Biochemist: The starting design is a nanobody against a coil-containing protein from unclassified Caudoviricetes.

The target sequence is: MATLFIHAVIETQTKLEALHGLVTAFKMPKELGAAIGEASTRCKQLEDSIRRDSRLEAQLNIDEFKSYAQEALIITVNLGEPTIGNLLDRIFNEMNNDI

The nanobody sequence is: EVQLQASGGGLVQAGGSLRLSCAASGRTFWINAMAWFRQAPGKEREFVTAIDWDNGRTSYTDSVKGRFTISRDNAKNTVYLEMNSLKPEDTAVYYCATEQRIRAYLATSPEDYDYWGQGTQVTVSS

In silico complex, binder last:
């Protein structure tokens, strides 16, 4: 249902904002923080797209979210940071489990 | 849900070529990867190849490298498998599958794929 999906989008965005803050505070590489931040922005835009019933915009925001999410996961693998990587993996995949 | 329709199988002589197609329909928002698996009678389903839906990176099992090519058409939600230099050992039912989980690298285990097509038979005669 659209209402349940919006709740999952908001929850994901909230968790990504919190993790973005932690990554920044721990002075991890800028590209990791940037990817998390962009993924969070796409969640916010996805919420707006859903509320406007714009399927094309929603798909575009999902595509961009996936691209930044994958970038972040690759960065954590290259850093050898399994703790952050596992947390991001869980957060990034919450929305596709709730549909 | 995602529905997958595989087609293009058939009977071909060794050394021949076939092109398989797999079209996705339904809730395709979360396609992250599409893959081909194959299963010969009495054997386990085995990984053949996969393509990352967004960046186009590919993975191939060793026995098909240089002979098979996976490609995608995102506008049609379709992947293709071009099979060249076919061998009798390639005889199997070929299944396409899709994964919605976002990963750093492509999955090669059947357990990681969420939705499956009904398969298309490929038979390579000697």
């Amino acid at each position: 249902m659209a209402t349940l999906f919006i709740h999952a989008v908001i929850e994901t965005q909230t968790k990504l904002e919190a993790l973005h803050g932690l990554v920044t505070a721990f002075k991890m590489p800028k590209e990791l923080g940037a990817a998390i931040g962009e993924a969070s922005t796409r969640c916010k835009q996805l919420e707006d797209s859903i509320r406007r019933d714009s399927r094309l915009e929603a798909q575009l925001n999902i595509d961009e979210f996936k691209s930044y999410a994958q970038e972040a996961l690759i960065i954590t693998v290259n850093l050898g940071e399994p703790t952050i990587g596992n947390l991001l993996d869980r957060i990034f995949n919450e929305m596709n489990n709730d549909i | 849900e995602v529905q997958l329709q595989a087609s293009g199988g058939g009977l071909v002589q060794a050394g021949g070529s076939l092109r398989l197609s797999c079209a996705a329909s339904g809730r395709t928002f979360w396609i992250n990867a599409m893959a081909w698996f194959r299963q010969a009678p009495g054997k386990e389903r085995e990984f053949v190849t996969a393509i990352d839906w967004d960046n186009g990176r590919t993975s191939y099992t060793d026995s098909v490298k240089g002979r098979f090519t996976i490609s995608r058409d995102n506008a049609k939600n379709t992947v293709y498998l071009e099979m060249n230099s076919l061998k009798p050992e390639d005889t199997a039912v070929y299944y396409c599958a899709t994964e919605q989980r976002i990963r750093a690298y492509l999955a090669t285990s059947p357990e990681d794929y969420d939705y499956w097509g009904q398969g298309t038979q490929v038979t390579v005669s000697s």

How does it sit?

Structural biologist: Every structure and effect on binding here is computed rather than measured. Numbering runs sequentially along each chain, with no antibody scheme. All three CDR loops meet a mostly helical surface. CDR1's Trp30 lies against the target's Phe5, Ile62, Phe65, Lys66, Met95 and Asn96. CDR2 faces target Lys66 and Gln70, while CDR3 spans the helical stretches around target Ala69 and Asn93.

Biochemist: The first trial gives the binder histidine in place of Trp30 and glutamine in place of Ile31. What happens?

Structural biologist: It is predicted to bind far worse, so the start remains our working design. No reliable pose emerges. Ile31 had a backbone hydrogen bond to target Lys66, and Trp30 covered a largely hydrophobic patch. Smaller, more polar histidine probably covers it poorly, though the changes aren't separated.

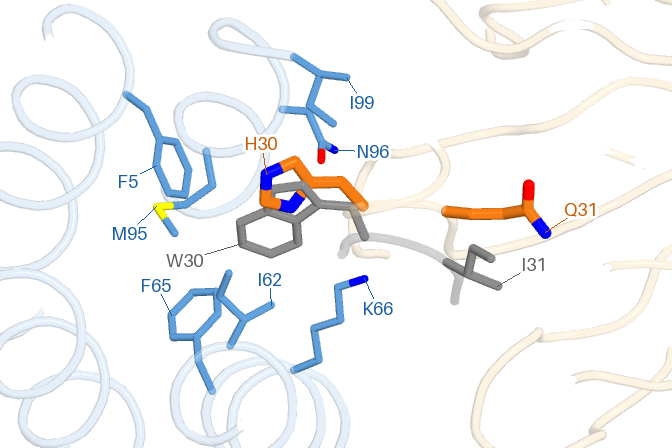
Histidine in place of Trp30 and glutamine in place of Ile31, old side chains gray and new orange, with target residues including Phe65, Lys66 and Met95 blue. These views use one predicted model apiece and draw its polar contacts as dashes; the description keeps to bonds found in a majority of the models.

Biochemist: What about valine in place of Asp54?

Structural biologist: That is predicted to stabilize the complex and is carried forward. In CDR2, the aspartate formed a salt bridge with target Lys66 but sat near the target's negatively charged Asp63. Valine rests against target Lys66 and Ser67. Relief from repulsion, plus this packing, plausibly outweighs the lost salt bridge.

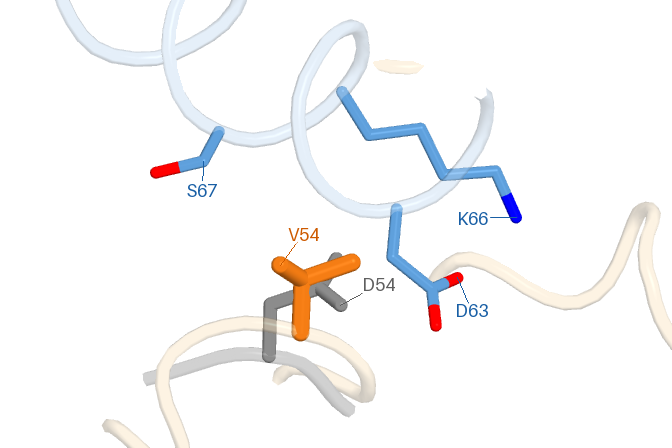
Valine in place of Asp54, with target Asp63, Lys66 and Ser67.

Biochemist: And methionine in place of Ala104, in CDR3?

Structural biologist: It scores far below the working design. Methionine keeps alanine's contacts with target Leu73 and Ile74 and reaches Val77, but binder Asn55 loses its hydrogen bond to target Gln70. The longer side chain may nudge neighbouring loops out of position, even though its hydrophobic character suits the surface.

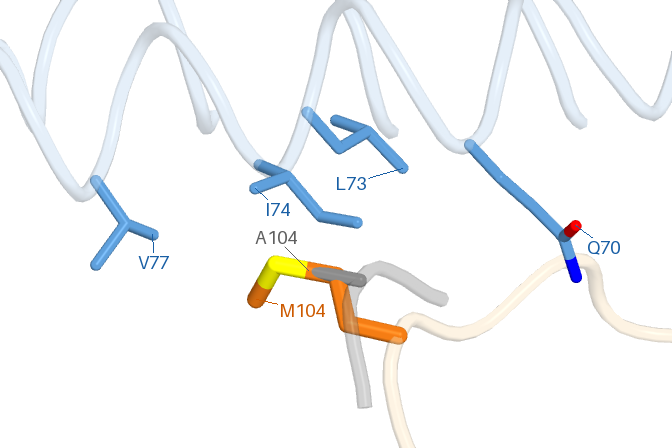
Methionine in place of Ala104, with target Gln70, Leu73, Ile74 and Val77.

Biochemist: How does the binder fare with aspartate in place of Glu99 and arginine in place of Gln100?

Structural biologist: The predicted effect is positive, and both enter the working design. Neither acid at binder position 99 steadily contacts the target. Arginine keeps glutamine's backbone hydrogen bond to target Asn96 and adds a bond to that residue's backbone. Its reach may help, but either change could be responsible.

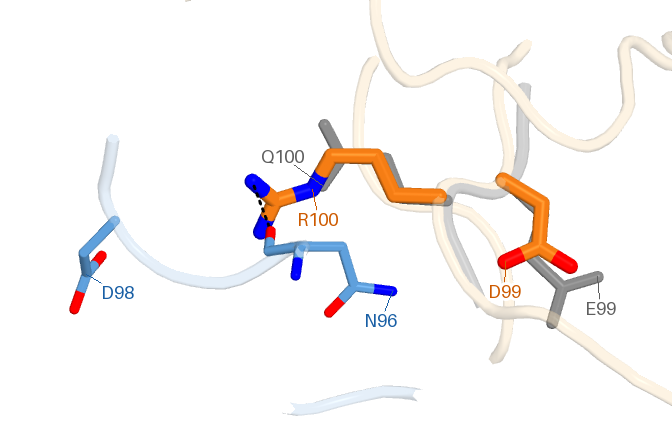
Arginine in place of Gln100 and aspartate in place of Glu99, with target Asn96 and Asp98.

Biochemist: Next, lysine in place of Arg57 and arginine in place of Ile102?

Structural biologist: Together they are predicted to destabilize the complex severely, leaving its arrangement uncertain. Arg57 only grazed target Ile74, whereas Ile102 nestled among target Phe65, Lys66, Ala69 and Gln70. I suspect a long, charged side chain fits badly in that partly hydrophobic site beside a lysine.

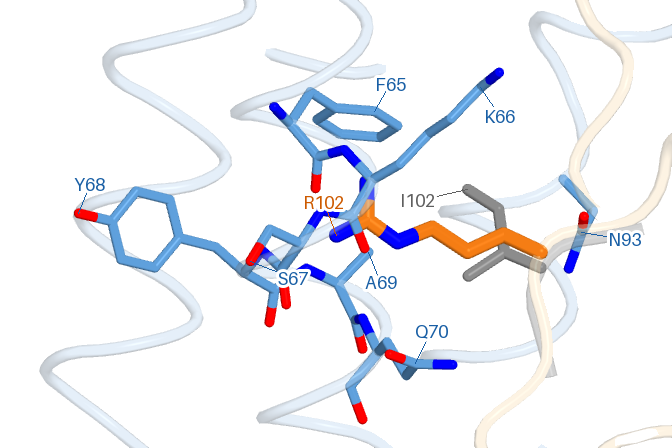
Arginine in place of Ile102, overlaid on the earlier design's pose, with target Phe65, Lys66, Ala69 and Gln70.

Biochemist: What does asparagine in place of Asp52 do?

Structural biologist: It scores about level, so the working design keeps aspartate. This CDR2 position's hydrogen bond to target Gln70 fades to a light touch. Gln70 also trades a bond with binder Arg103's backbone for one with Ala104's, suggesting that this polar network can rearrange at little cost.

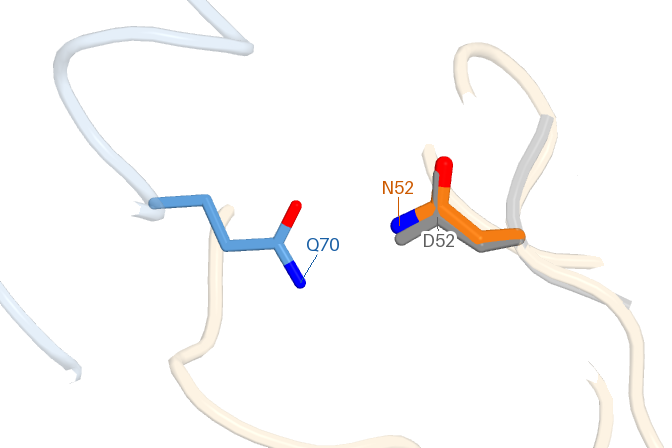
Asparagine in place of Asp52, with target Gln70.

Biochemist: And tyrosine in place of Arg27, in CDR1?

Structural biologist: The predicted effect is neutral, and arginine stays. Its hydrogen bond to the backbone of target Ile99 disappears, and tyrosine finds no lasting partner, while binder Phe29 gains contact with target Gln59. A bond to the target's terminal residue may be worth little.

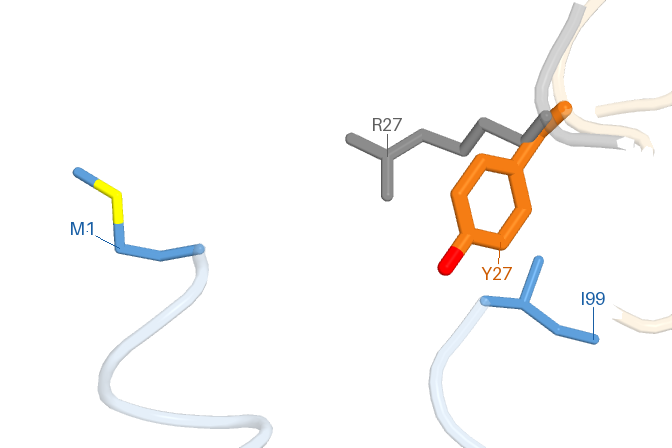
Tyrosine in place of Arg27, with target Met1 and Ile99.

Biochemist: Suppose we have isoleucine in place of Arg27 and aspartate in place of Phe29?

Structural biologist: That pair is predicted to bind far worse. Isoleucine loses the bond to target Ile99. Aspartate gives up phenylalanine's packing against target Ile62 and Ile99, and its backbone bonds to target Lys66 instead of Gln59. Binder Arg100 also loses its added hydrogen bond. Since Arg27 was replaceable before, a charge near hydrophobic residues is the likelier problem.

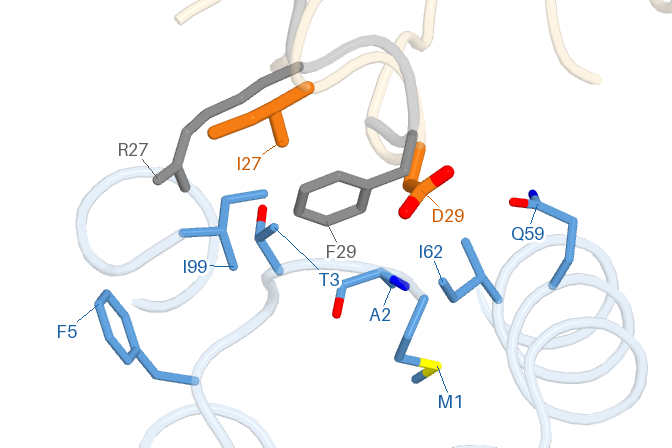
Aspartate in place of Phe29 and isoleucine in place of Arg27, with target Phe5, Gln59, Ile62 and Ile99.

Biochemist: What of tyrosine in place of Ile31 with valine in place of Tyr105?

Structural biologist: This trial scores below the working design. Binder position 31 keeps its backbone bond to target Lys66, while valine loses Tyr105's faint contacts with target Ile74, Val77 and Asn78. Such small differences don't clearly explain the result.

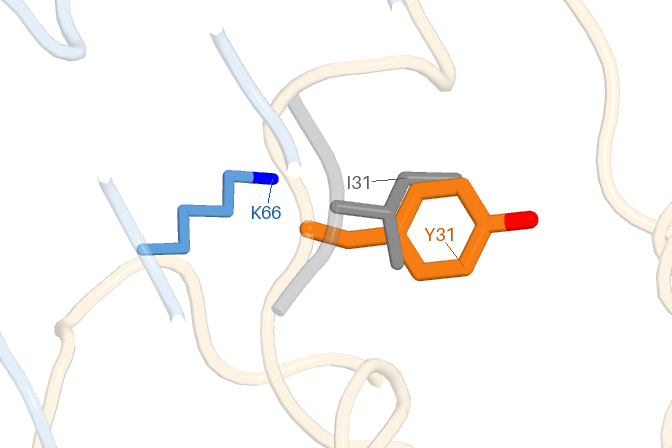
Tyrosine in place of Ile31, with target Lys66.

Biochemist: And serine in place of Ile31 with phenylalanine in place of Tyr105?

Structural biologist: The predicted effect is negative. Serine merely brushes target Lys66, without the backbone bond, and phenylalanine makes no steady contact. Binder Trp30 also loses touch with target Phe65. Ile31 may help shape CDR1, although removing the tyrosine hydroxyl could matter too.

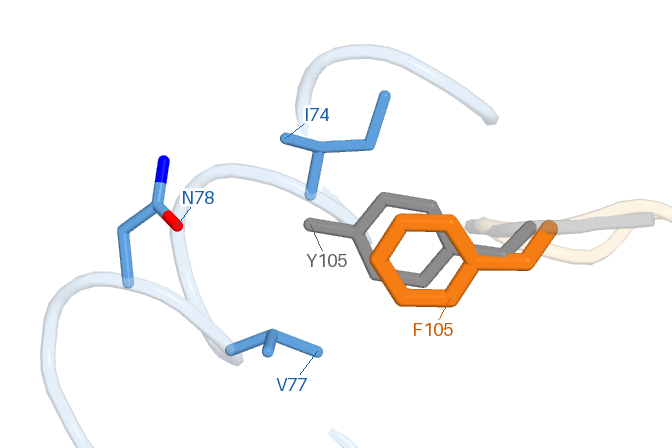
Phenylalanine in place of Tyr105, with target Ile74, Val77 and Asn78.

Biochemist: How about alanine in place of Phe29 and glutamine in place of Arg100?

Structural biologist: The pair is predicted to bind better and becomes the working design. Alanine sheds the ring's contacts with target Ile62 and Ile99, and its backbone bonds to target Lys66 rather than Gln59. The restored glutamine keeps just its backbone bond to target Asn96, while binder Val54 gains contact with target Gln70. Perhaps the loops settle more comfortably, but neither change can be credited alone.

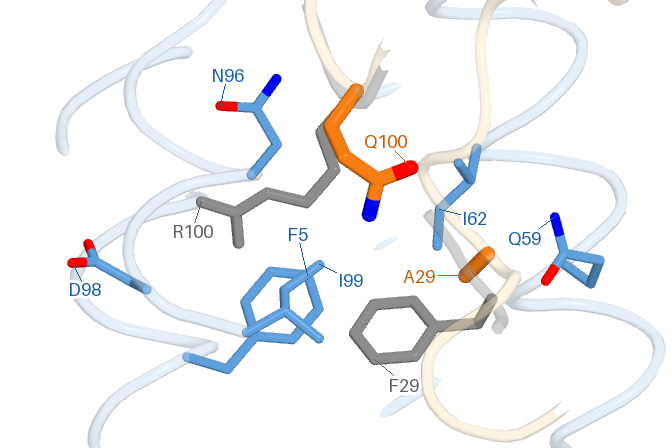
Alanine in place of Phe29 and glutamine in place of Arg100, with target Gln59, Ile62, Asn96 and Ile99.

Biochemist: Then proline in place of Ala29 and lysine in place of Arg101?

Structural biologist: They score far below the working design, with no dependable placement on the target. Ala29's backbone bonded to target Lys66, and Arg101 formed a salt bridge with target Asp89 while lying against Asn93. Proline restricts the backbone and lacks an amide hydrogen; lysine keeps the charge but lacks arginine's flat guanidinium group. Either could upset the fit.

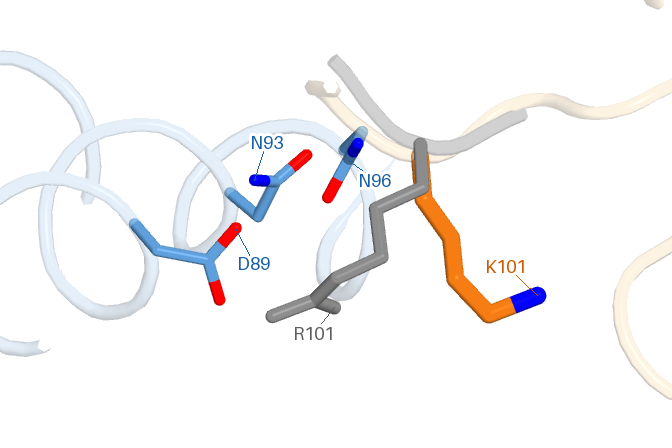
Lysine in place of Arg101, overlaid on the earlier design's pose, with target Asp89, Asn93 and Asn96.

Biochemist: What comes of alanine in place of Val54 and tyrosine in place of Arg101?

Structural biologist: They are predicted to destabilize the complex. Alanine loses valine's packing against target Lys66 and Ser67 and scarcely reaches Gln70. Tyrosine still meets target Asp89 and Asn93, but a hydrogen bond replaces the salt bridge. Both the reduced packing and the missing charge may contribute.

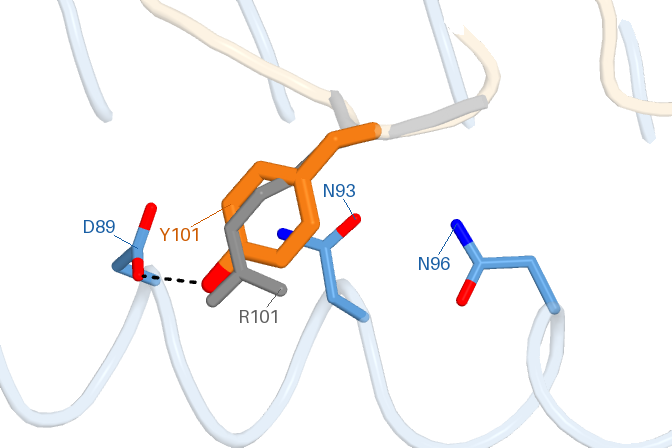
Tyrosine in place of Arg101, with target Asp89, Asn93 and Asn96.

Biochemist: And proline in place of Arg27 with leucine in place of Gln100?

Structural biologist: Predicted binding is essentially unchanged, and neither is kept. Proline loses arginine's current bond to the backbone of target Asn96 and most of its contact with Ile99. Leucine leans on target Ile99, perhaps compensating, and preserves the backbone bond to Asn96, which needs no particular side chain.

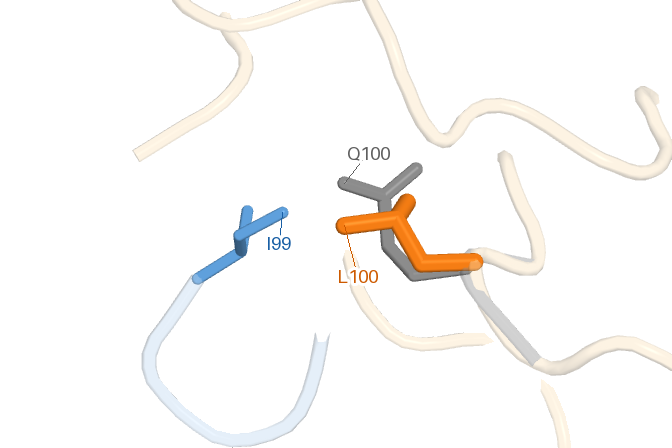
Leucine in place of Gln100, with target Ile99.

Biochemist: What if tyrosine in place of Arg101 accompanies valine in place of Tyr105?

Structural biologist: The predicted effect is strongly negative. Here the new tyrosine touches target Asn93 without bonding to Asp89, and valine loses Tyr105's contact with target Val77. CDR3 plausibly loses both electrostatic and hydrophobic support.

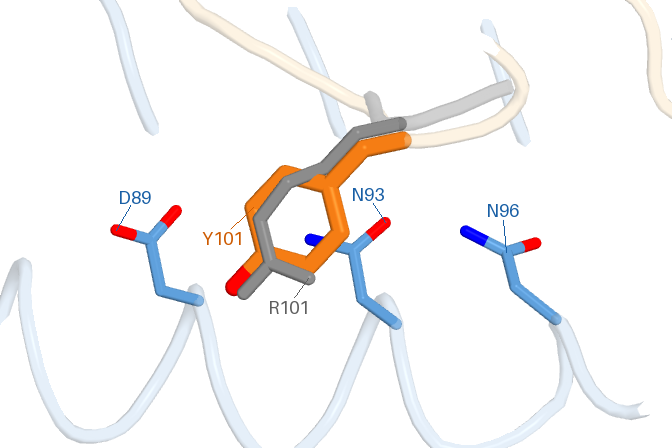
Tyrosine in place of Arg101, shown with target Asp89, Asn93 and Asn96.

Biochemist: Now valine in place of Arg27 and valine in place of Ala104?

Structural biologist: That variant is predicted to bind much worse and cannot be placed reliably. Arg27 met target Asn96 and Ile99, but has tolerated other replacements. I therefore suspect position 104, where alanine sits against target Leu73 and Ile74. Branched valine, like methionine, may be too bulky.

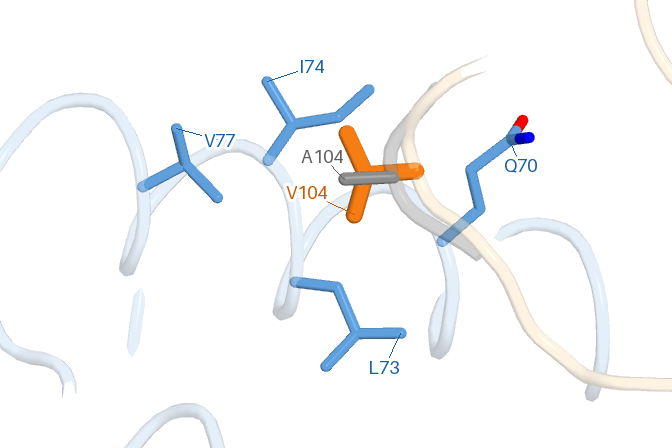
Valine in place of Ala104, overlaid on the earlier design's pose, with target Gln70, Leu73, Ile74 and Val77.

Biochemist: How do leucine in place of Trp30 and tyrosine in place of Val54 fare?

Structural biologist: They score far below the working design, and no trustworthy pose shows their contacts. Leucine probably cannot match tryptophan's broad coverage around target Phe65 and Met95, while tyrosine may crowd valine's site against target Lys66, Ser67 and Gln70.

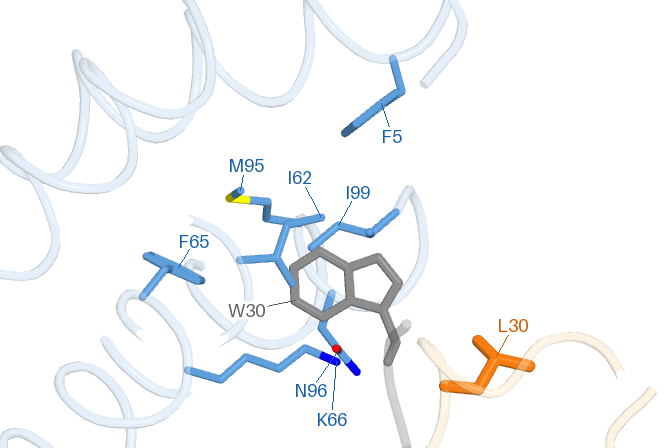
Leucine in place of Trp30, with target Phe5, Ile62, Phe65 and Met95.

Biochemist: And valine in place of Arg27 with threonine in place of Ile102?

Structural biologist: These are predicted to destabilize the complex greatly, leaving the pose unresolved. Losing Arg27's contacts seems the lesser concern. Threonine is branched like isoleucine but smaller and polar, so it probably fills the site by target Phe65 and Ala69 poorly.

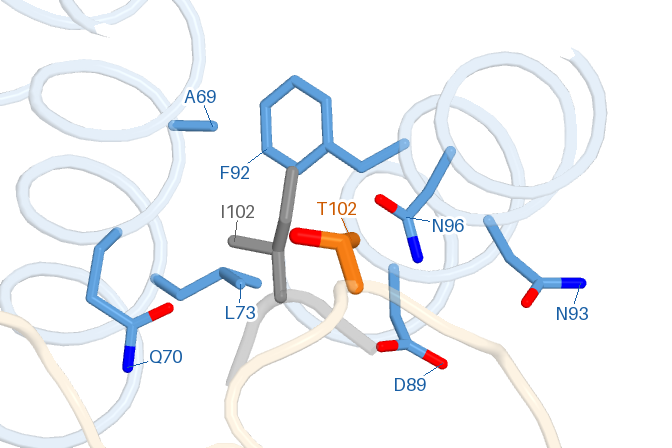
Threonine in place of Ile102, with target Ala69, Gln70, Leu73 and Asn93.

Biochemist: Which design comes out best overall?

Structural biologist: The one with alanine in place of Phe29, valine in place of Asp54 and aspartate in place of Glu99. It is predicted to bind far better than the start, with a confidently modelled interface. Of those changes, only the valine was assessed alone.

Its sequence is: EVQLQASGGGLVQAGGSLRLSCAASGRTAWINAMAWFRQAPGKEREFVTAIDWVNGRTSYTDSVKGRFTISRDNAKNTVYLEMNSLKPEDTAVYYCATDQRIRAYLATSPEDYDYWGQGTQVTVSS

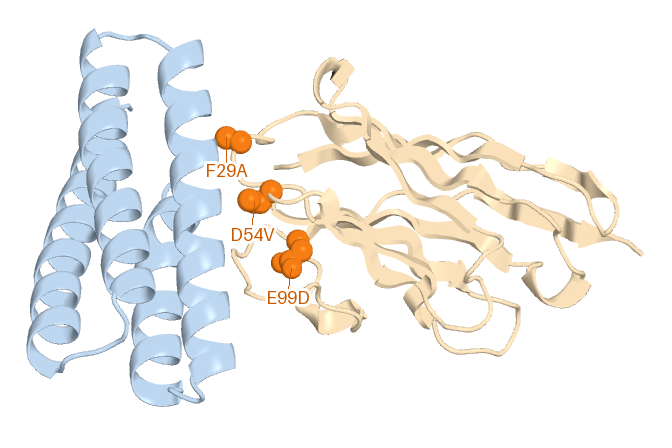
The whole final complex, target pale blue and binder pale orange, with side chains that differ from the start as orange spheres.

Biochemist: So what does this target want from a binder?

Structural biologist: The predictions favor a broad aromatic, Trp30, against the target's patch around Phe65 and Met95, and a hydrophobic Ile102 beside target Ala69. They favor Arg101 opposite target Asp89, and keeping the binder's Ile31 and Tyr105, although all these preferences rest on paired changes. Single changes support an uncharged valine at binder position 54 and a small alanine at 104. Hydrogen bonds, many from the binder's backbone, engage target Lys66, Gln70, Asn93 and Asn96.

Binder positions 27, 52 and 100 tolerate some variation, and 29 needs no ring. The predictions argue against an acid at 54 and probably at 29, a smaller residue at 30, polarity or charge at 102, and extra bulk at 104, even when it touches more of the target.